# Reading a nanobody interface through its substitutions

The target is a bacterial peptidase A2 domain-containing protein.

Target sequence: MPITDFPFLCLRKNDVERPWLPVRITNPHTRKHIDTYGLIDTGADDCTMPAFLTEQLGHKLENGTAKPVHTAGGLTTAYSHTTTIEIFDIKQNKVIYSIPDKSIDFSEGLNIVLLGVRSFLDNFTLKINYPKRCFSIKNS

Starting nanobody, numbered sequentially along the chain rather than by an antibody scheme: DVQLQESGGGLVQAGGSLRLSCAASGSTFPILYMGWWRQAPGKEREFVARIYIGGDTDLADSVKGRFTISIDSAENTLALQMNRLKPEDTAVYYCFAKAGGDYWGQGTQVTVSS

This is the structural model for those sequences.
Amino acid sequence: MPITDFPFLCLRKNDVERPWLPVRITNPHTRKHIDTYGLIDTGADDCTMPAFLTEQLGHKLENGTAKPVHTAGGLTTAYSHTTTIEIFDIKQNKVIYSIPDKSIDFSEGLNIVLLGVRSFLDNFTLKINYPKRCFSIKNS
Amino acid sequence: DVQLQESGGGLVQAGGSLRLSCAASGSTFPILYMGWWRQAPGKEREFVARIYIGGDTDLADSVKGRFTISIDSAENTLALQMNRLKPEDTAVYYCFAKAGGDYWGQGTQVTVSS
Repeated sequence: MPITDFPFLCLRKNDVERPWLPVRITNPHTRKHIDTYGLIDTGADDCTMPAFLTEQLGHKLENGTAKPVHTAGGLTTAYSHTTTIEIFDIKQNKVIYSIPDKSIDFSEGLNIVLLGVRSFLDNFTLKINYPKRCFSIKNS
Repeated sequence: DVQLQESGGGLVQAGGSLRLSCAASGSTFPILYMGWWRQAPGKEREFVARIYIGGDTDLADSVKGRFTISIDSAENTLALQMNRLKPEDTAVYYCFAKAGGDYWGQGTQVTVSS
């Protein structure tokens, strides 16, 4: 059971509250992982992550398939790598849902994890309650 | 990488108080939570307290009512207020942060004498 009524968070001083989801990002080849937040982004076709994550994950950034991607900052190059995205339950300190072995884009100039439609959101029913500043993610 | 610097440990009489601090720096990832673990000689490291980025806290049963965990968002400093200390609280106290990976401080000694 993934997430019910998870509160929006303000991750930086003087920023707005946003629907940040705790996630584990894993390179299945090295088994290295990163636990962080990803932003729920229904307007993104794909999941895109900061290129600097590849260093800790053990991806060789430029060995991935290069492609152009459209970001809020304009057109840039991303490199696709096989990556696992998992929902992380912070309170239980464990993974509660796994989406293994997806083609995930890593881009320079991006400093947050974006959880888009393909490879992530299309696995779930998403409910966003703006008046209560919370969101839910359920298996479809 | 996150660097964690603990301070505030020392020797205190039973029934006394200490305040531990931990400054976190260098993180390129958001902090999911921070906390304190402790390890007495000959024992395994045990959970003491943690605080989540959203403000919720967990405390070990052995310290509830005596310890309070907090974070000073202005200084990015984790604190543990320890009151009514007992000899059983004697341990090395480690600051911990989950932020991308798992990070530990070097530890600060707390000694409670009767």

All structures and binding changes here are computed predictions, not measurements.

## 1. Arg50Phe

Is the nanobody improved by Arg50Phe, in CDR2? It appears not: predicted binding is far worse. Arg50 only grazes the target's Lys91, yet with phenylalanine there the complex cannot be reliably modelled. So faint a contact does not explain the loss. The starting design remains the incumbent, the best so far.

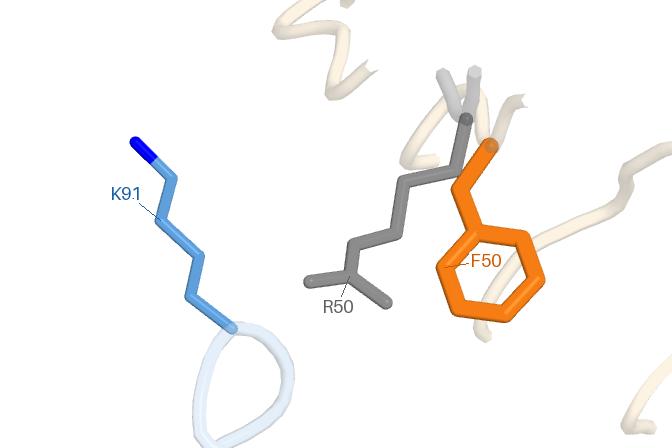
Arg50Phe beside target Lys91, with the old side chain gray, the new one orange and the target's residues blue. Dashes in these pictures mark polar contacts in a single prediction; only those that persist from model to model count as bonds in the text.

## 2. Pro30Trp

Which is predicted to bind more tightly, the Pro30Trp variant or the incumbent? The incumbent, by far. Pro30, in CDR1, rests against the target's Leu11 and Tyr37, while the variant finds no dependable position. Tryptophan may be too bulky here, or the loop may need proline's rigidity.

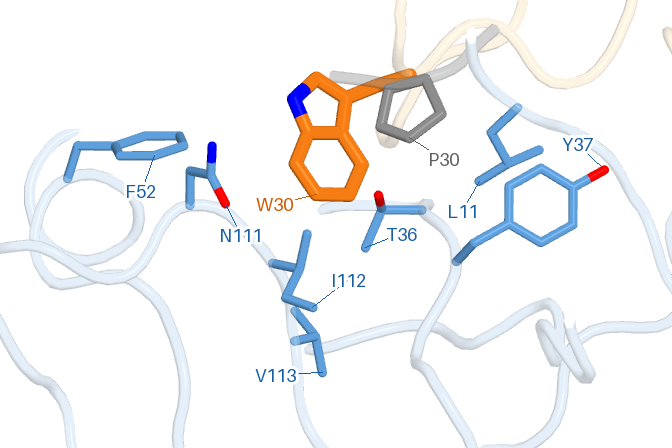
Pro30Trp laid onto the earlier pose, with target residues including Leu11 and Tyr37.

## 3. Pro30His, Lys98His and Gly100Lys

What is the net effect of Pro30His, Lys98His and Gly100Lys? A large predicted loss, with no trustworthy binding arrangement. Besides replacing the proline, this design alters CDR3, where Lys98 forms a salt bridge with the target's Asp35 and touches its Phe88, and Gly100 hydrogen-bonds to Asp35 backbone to backbone. Histidine, mostly uncharged, is a poor salt-bridge partner, but any of the substitutions could be responsible.

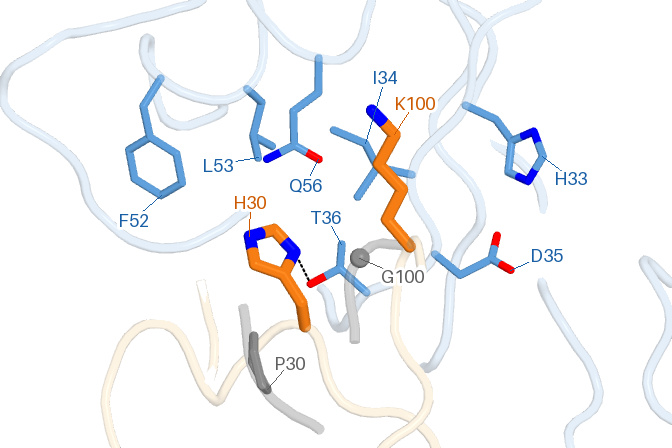
Pro30His and Gly100Lys, with target residues including Ile34, Asp35 and Thr36.

## 4. Pro30Phe, Tyr52Phe and Gly101Arg

Do Pro30Phe, Tyr52Phe and Gly101Arg sacrifice binding strength? Yes, heavily, in the prediction. In the incumbent, Tyr52 of CDR2 lies against the target's Ile90 and Lys91, and Gly101 of CDR3 just brushes its Gln56. The variant cannot be placed with confidence. A large ring at position 30 is again a suspect, though this design does not isolate it.

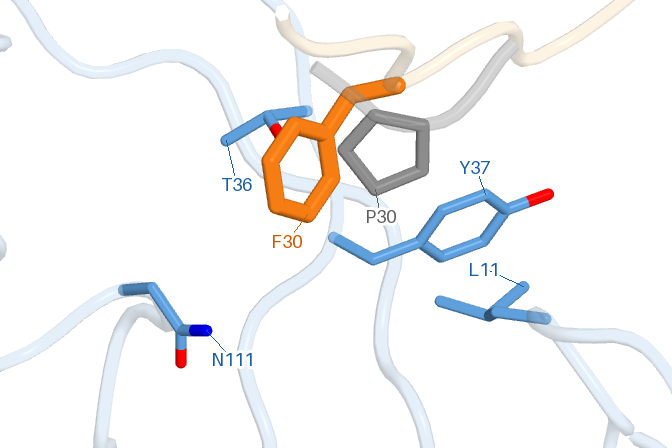
Pro30Phe laid onto the earlier pose, with target Leu11, Thr36, Tyr37 and Asn111.

## 5. Thr28Ile

Does Thr28Ile give the target a stronger partner? No, an equivalent one, as modelled. In CDR1, isoleucine turns a glancing contact with the target's helical Phe52 into proper packing, and the binder's Phe29 gains contact with target Gln56. Added contact need not mean added affinity, and the substitution is not kept.

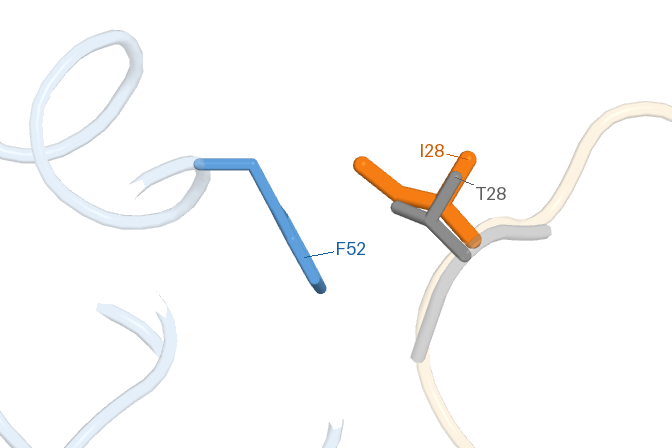
Thr28Ile beside target Phe52.

## 6. Leu32His

Does Leu32His make this a weaker binder? Yes, far weaker by prediction. Leu32, in CDR1, lies across the target's strand residues Asp35, Thr36 and Tyr37 and reaches Ile90. With histidine, no convincing complex emerges. A flat, polar ring probably fits poorly where a branched hydrocarbon sits.

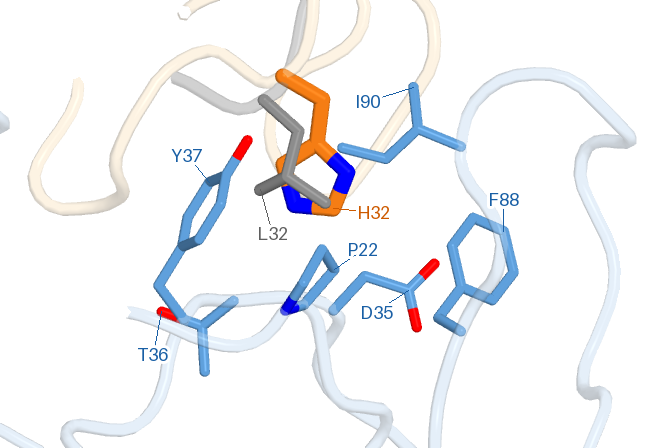
Leu32His, with target residues including Asp35, Thr36, Tyr37 and Ile90.

## 7. Phe29Tyr, Tyr33Thr and Tyr52Glu

Is the binder improved by Phe29Tyr, Tyr33Thr and Tyr52Glu? It appears so: predicted binding strengthens, and this design becomes the incumbent.

In CDR1, Tyr29 keeps phenylalanine's contacts with target Ile34, Phe52 and Leu53, and adds packing and a hydrogen bond with Gln56. The binder's Thr28 also settles against target Phe52. Thr33 and Glu52 both still touch target Ile90, but position 33 loses its hydrogen bond to Asn93 and position 52 its contact with Lys91. Tyr29's new hydroxyl is a plausible source of the gain, though the credit cannot be divided.

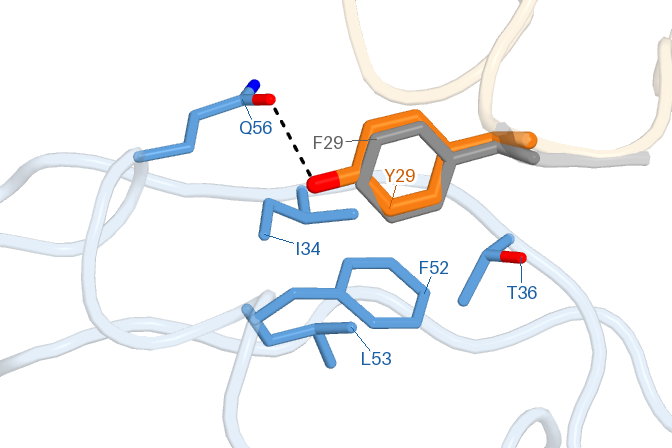
Phe29Tyr, with target Ile34, Thr36, Phe52, Leu53 and Gln56.

## 8. Ile53Asn

Which is expected to bind more tightly, the Ile53Asn variant or the incumbent? The variant, which takes over. In the incumbent, Ile53 of CDR2 only skims the target's Leu11 and Tyr37. Asparagine lies against Leu9 and hydrogen-bonds to Tyr37, something isoleucine's side chain cannot do. That seems to outweigh the lost contact between the binder's Pro30 and target Leu11.

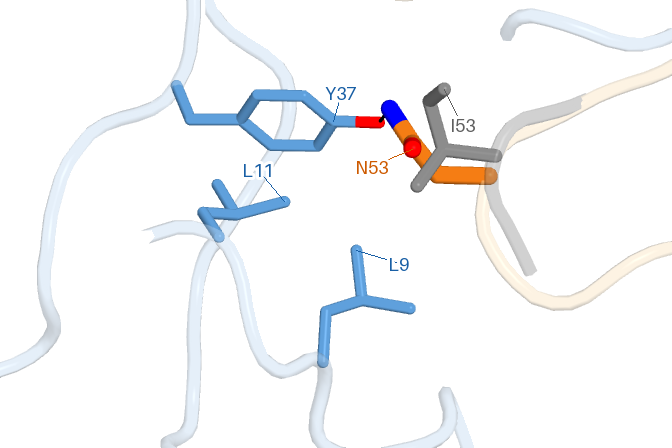
Ile53Asn, with target Leu9, Leu11 and Tyr37.

## 9. Leu32Pro

What is the net effect of Leu32Pro? A large loss in predicted binding. Leucine's contacts with the target's strand and Ile90 give way to an uncertain placement. Proline has a shorter reach and constrains the backbone, so being nonpolar seems insufficient here.

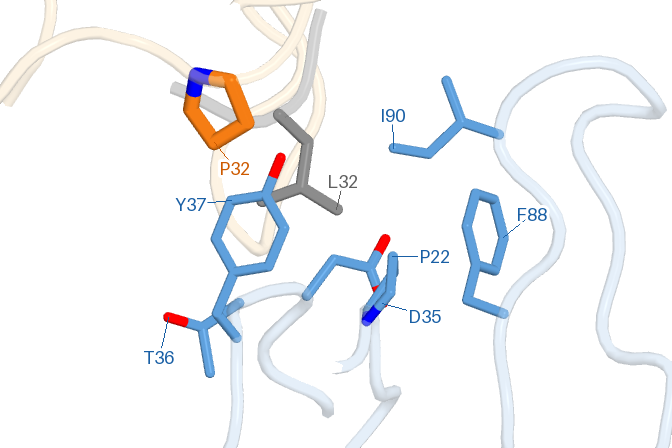
Leu32Pro laid onto the earlier pose, with target residues including Asp35, Tyr37 and Ile90.

## 10. Tyr29Gly, Gly54Pro and Asp102Glu

Do Tyr29Gly, Gly54Pro and Asp102Glu sacrifice binding strength? Yes, a great deal of it, by computation. Gly29 gives up the ring's packing and its hydrogen bond to target Gln56, and the nanobody shifts. Pro54, in CDR2, now meets target Phe6, Pro7 and Leu9, while position 102, in CDR3, goes from near the like-charged Asp35 to brushing Gln56. The binder's Thr33 leaves target Ile90, and Arg50 loses a hydrogen bond it has acquired with the backbone of target Lys91. Removing the ring may unseat the binder, but the other substitutions could contribute.

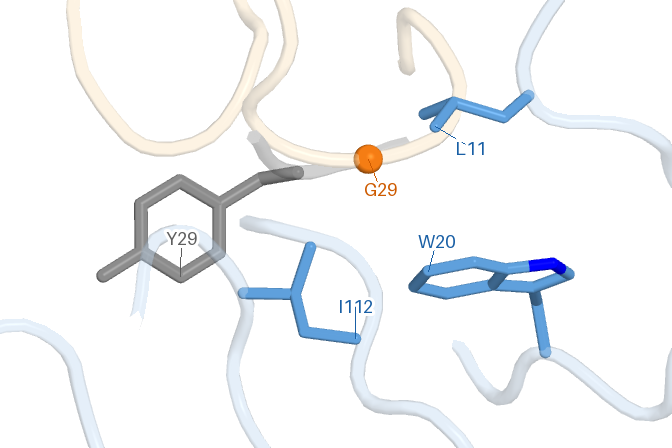
Tyr29Gly, with the old binder laid onto the new pose beside target Leu11, Trp20 and Ile112.

## 11. Glu52Phe

Does Glu52Phe give the target a stronger partner? Yes, the prediction says so, and it becomes the incumbent. By now Glu52 touches both Ile90 and Lys91 in a target loop. Phenylalanine keeps both, and the binder's Arg50 gains packing against Lys91. A nonpolar ring probably suits isoleucine and lysine's hydrocarbon stem better than a carboxylate does. This also suggests that phenylalanine here was not the trouble in design 4.

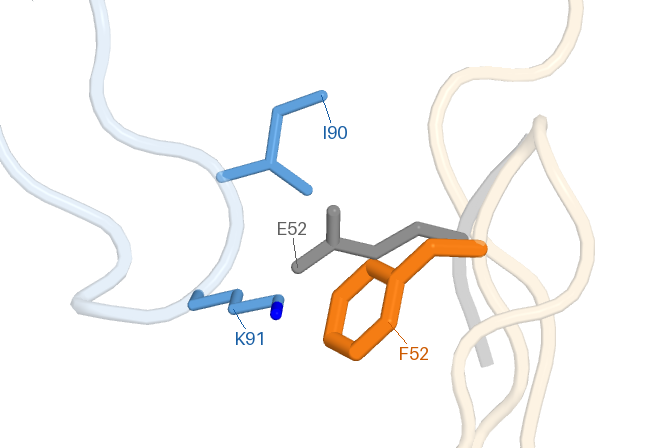
Glu52Phe, with target Ile90 and Lys91.

## 12. Leu32Ile, Asp56Leu and Gly100Leu

Do Leu32Ile, Asp56Leu and Gly100Leu make this a weaker binder? Yes, much weaker as modelled, with no settled binding mode. Leu56, in CDR2, cannot form Asp56's salt bridge with target Lys91. Ile32 moves the branch point of a well-packed side chain, and Leu100 adds bulk where the backbone bonds to target Asp35. Their separate costs are unknown.

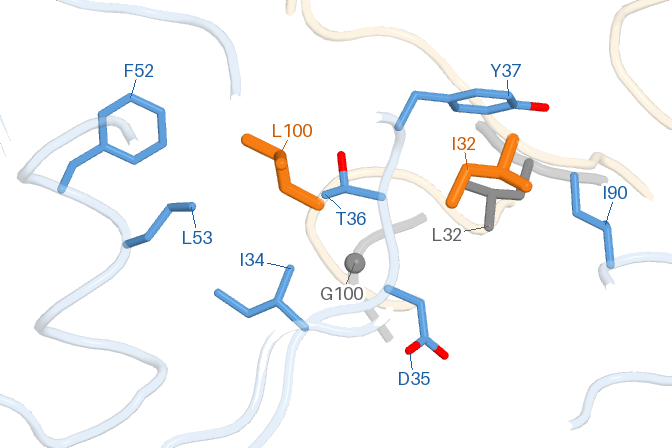
Leu32Ile and Gly100Leu, with target residues including Asp35, Tyr37 and Ile90.

## 13. Asn53Tyr

Is the binder improved by Asn53Tyr? It appears not: predicted binding drops sharply. Asn53 now touches target Leu9 and Leu11 and hydrogen-bonds to Tyr37. Tyrosine keeps both leucines and adds packing and a hydrogen bond to the backbone of Cys10, but gives up the bond to Tyr37. The binder's Arg50 also stops packing against target Lys91. Which partner a hydrogen bond finds may matter more than extra surface.

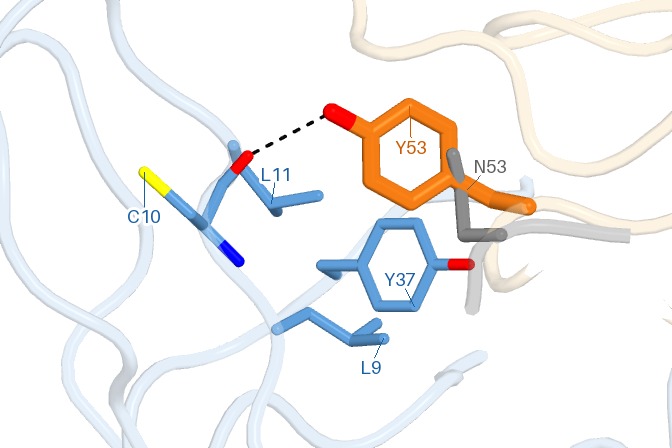
Asn53Tyr, with target Leu9, Cys10, Leu11 and Tyr37.

## 14. Leu32Lys

Which is predicted to bind more tightly, the Leu32Lys variant or the incumbent? The incumbent, by a wide margin. Lysine might seem a good match for the target's Asp35, but the variant has no reliable docking position. Leucine also touches target Thr36, Tyr37 and Ile90, and burying a charge among them is probably costly.

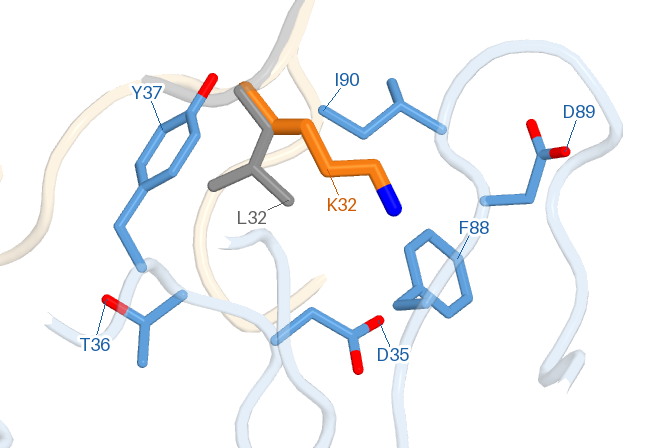
Leu32Lys laid onto the earlier pose, with target residues including Asp35, Tyr37 and Ile90.

## 15. Gly100Trp

What is the net effect of Gly100Trp? A large predicted loss. Glycine's backbone hydrogen bond to target Asp35 requires a close approach, and with tryptophan the complex is no longer well defined. The position likely lacks room for a large side chain, which also fits designs 3 and 12.

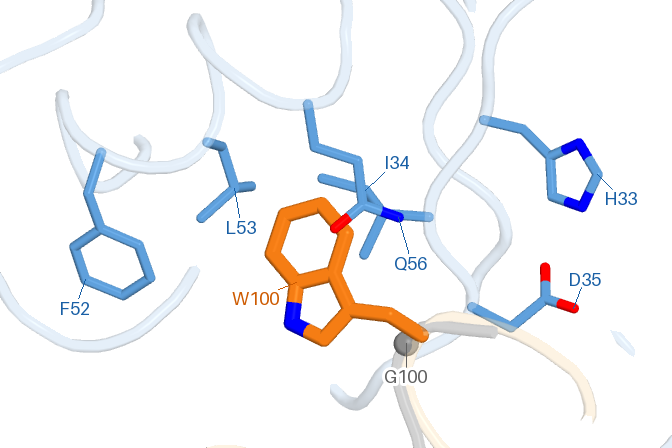
Gly100Trp laid onto the earlier pose, with target residues including Ile34, Asp35 and Phe52.

## 16. Tyr29Leu, Phe52Tyr and Asn53Gly

Do Tyr29Leu, Phe52Tyr and Asn53Gly sacrifice binding strength? Yes, the computed loss is large. Leu29 holds target Phe52 and Leu53 but loses Ile34 and Gln56. Gly53 cannot keep the hydrogen bond to target Tyr37, while the binder's Tyr52 retains Ile90 and Lys91.

Elsewhere, Thr33 loses target Ile90 and Arg50 releases target Lys91. New contacts, from Pro30 to target Leu11 and Leu32 to target Phe88, do not compensate. Positions 29 and 53 look the likelier causes, though neither is isolated.

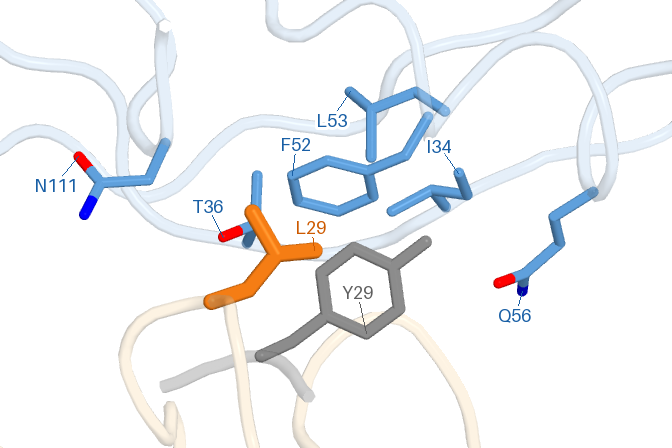
Tyr29Leu, with target residues including Ile34, Phe52, Leu53 and Gln56.

## 17. Thr33Gly

Does Thr33Gly give the target a stronger partner? No, a weaker one by prediction, though the drop is less severe than the other losses. Threonine rests against target Ile90, whereas glycine makes no lasting contact. The binder's Pro30 regains target Leu11, but that apparently does not replace even this small side chain.

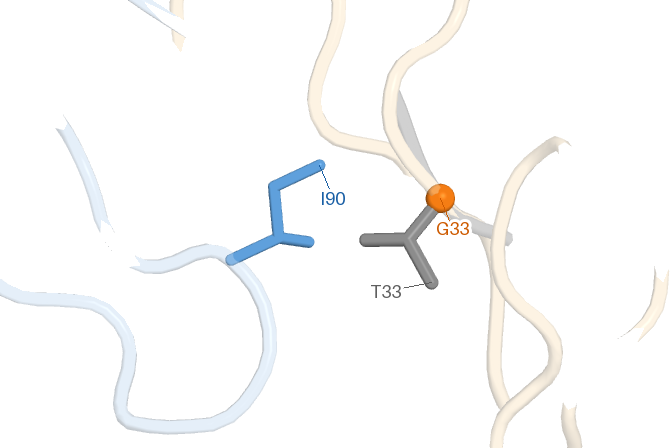
Thr33Gly beside target Ile90.

## 18. Arg50Asp

Does Arg50Asp make this a weaker binder? Yes, it is predicted to be far weaker. Arg50 lies along target Lys91 and hydrogen-bonds to its backbone. Aspartate instead forms a salt bridge with target Lys13, with the nanobody bound in a different way. Like phenylalanine in design 1, it lacks arginine's long, hydrogen-donating side chain, which may help hold this region in place.

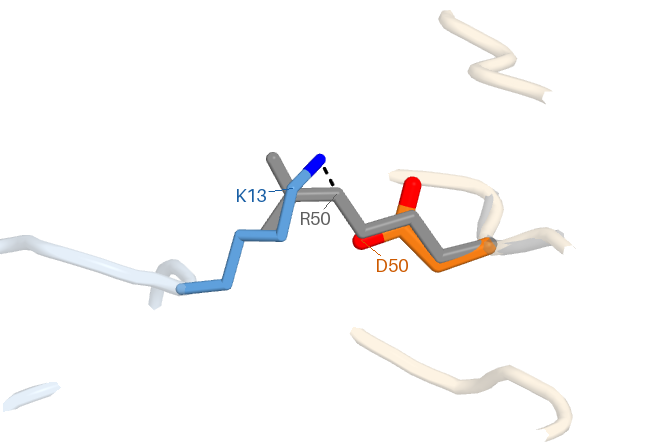
Arg50Asp, with the old binder laid onto the new pose beside target Lys13.

## What the target asks of a binder

Design 11 is the best overall, with a confidently modelled interface and far better predicted binding than the start. It differs by Phe29Tyr, Tyr33Thr, Tyr52Phe (by way of glutamate) and Ile53Asn.

Final sequence: DVQLQESGGGLVQAGGSLRLSCAASGSTYPILTMGWWRQAPGKEREFVARIFNGGDTDLADSVKGRFTISIDSAENTLALQMNRLKPEDTAVYYCFAKAGGDYWGQGTQVTVSS

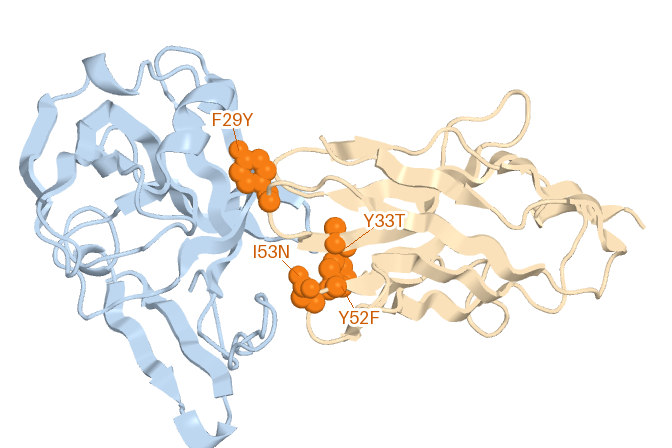
The final complex, with the target pale blue, the binder pale orange and the side chains that differ from the start as orange spheres.

Along the target's strand, the predictions favor leucine at binder position 32, across Asp35 to Tyr37, and proline at 30, against Tyr37. They favor asparagine at 53, bonding to Tyr37 beside Leu9 and Leu11. Gly100 and Lys98 hold target Asp35 by a backbone bond and a salt bridge, although Lys98 is never changed alone.

At the target's helix, the favored design has tyrosine at binder position 29, covering target Phe52 and Leu53 and bonding to Gln56; threonine and isoleucine serve equally at 28. Around the target's Ile90 and Lys91, the predictions favor phenylalanine over glutamate at 52, threonine over glycine at 33, and arginine at 50. Asp56 supplies a salt bridge to Lys91, also untested alone.

The predictions disfavor bulk at binder positions 30 and 100, polar, charged or proline replacements at 32, tyrosine at 53, and phenylalanine or aspartate at 50. Designs that drop the ring at 29 also fare badly, and new contacts bring no predicted benefit when the bonds to target Tyr37 or Lys91 are given up for them.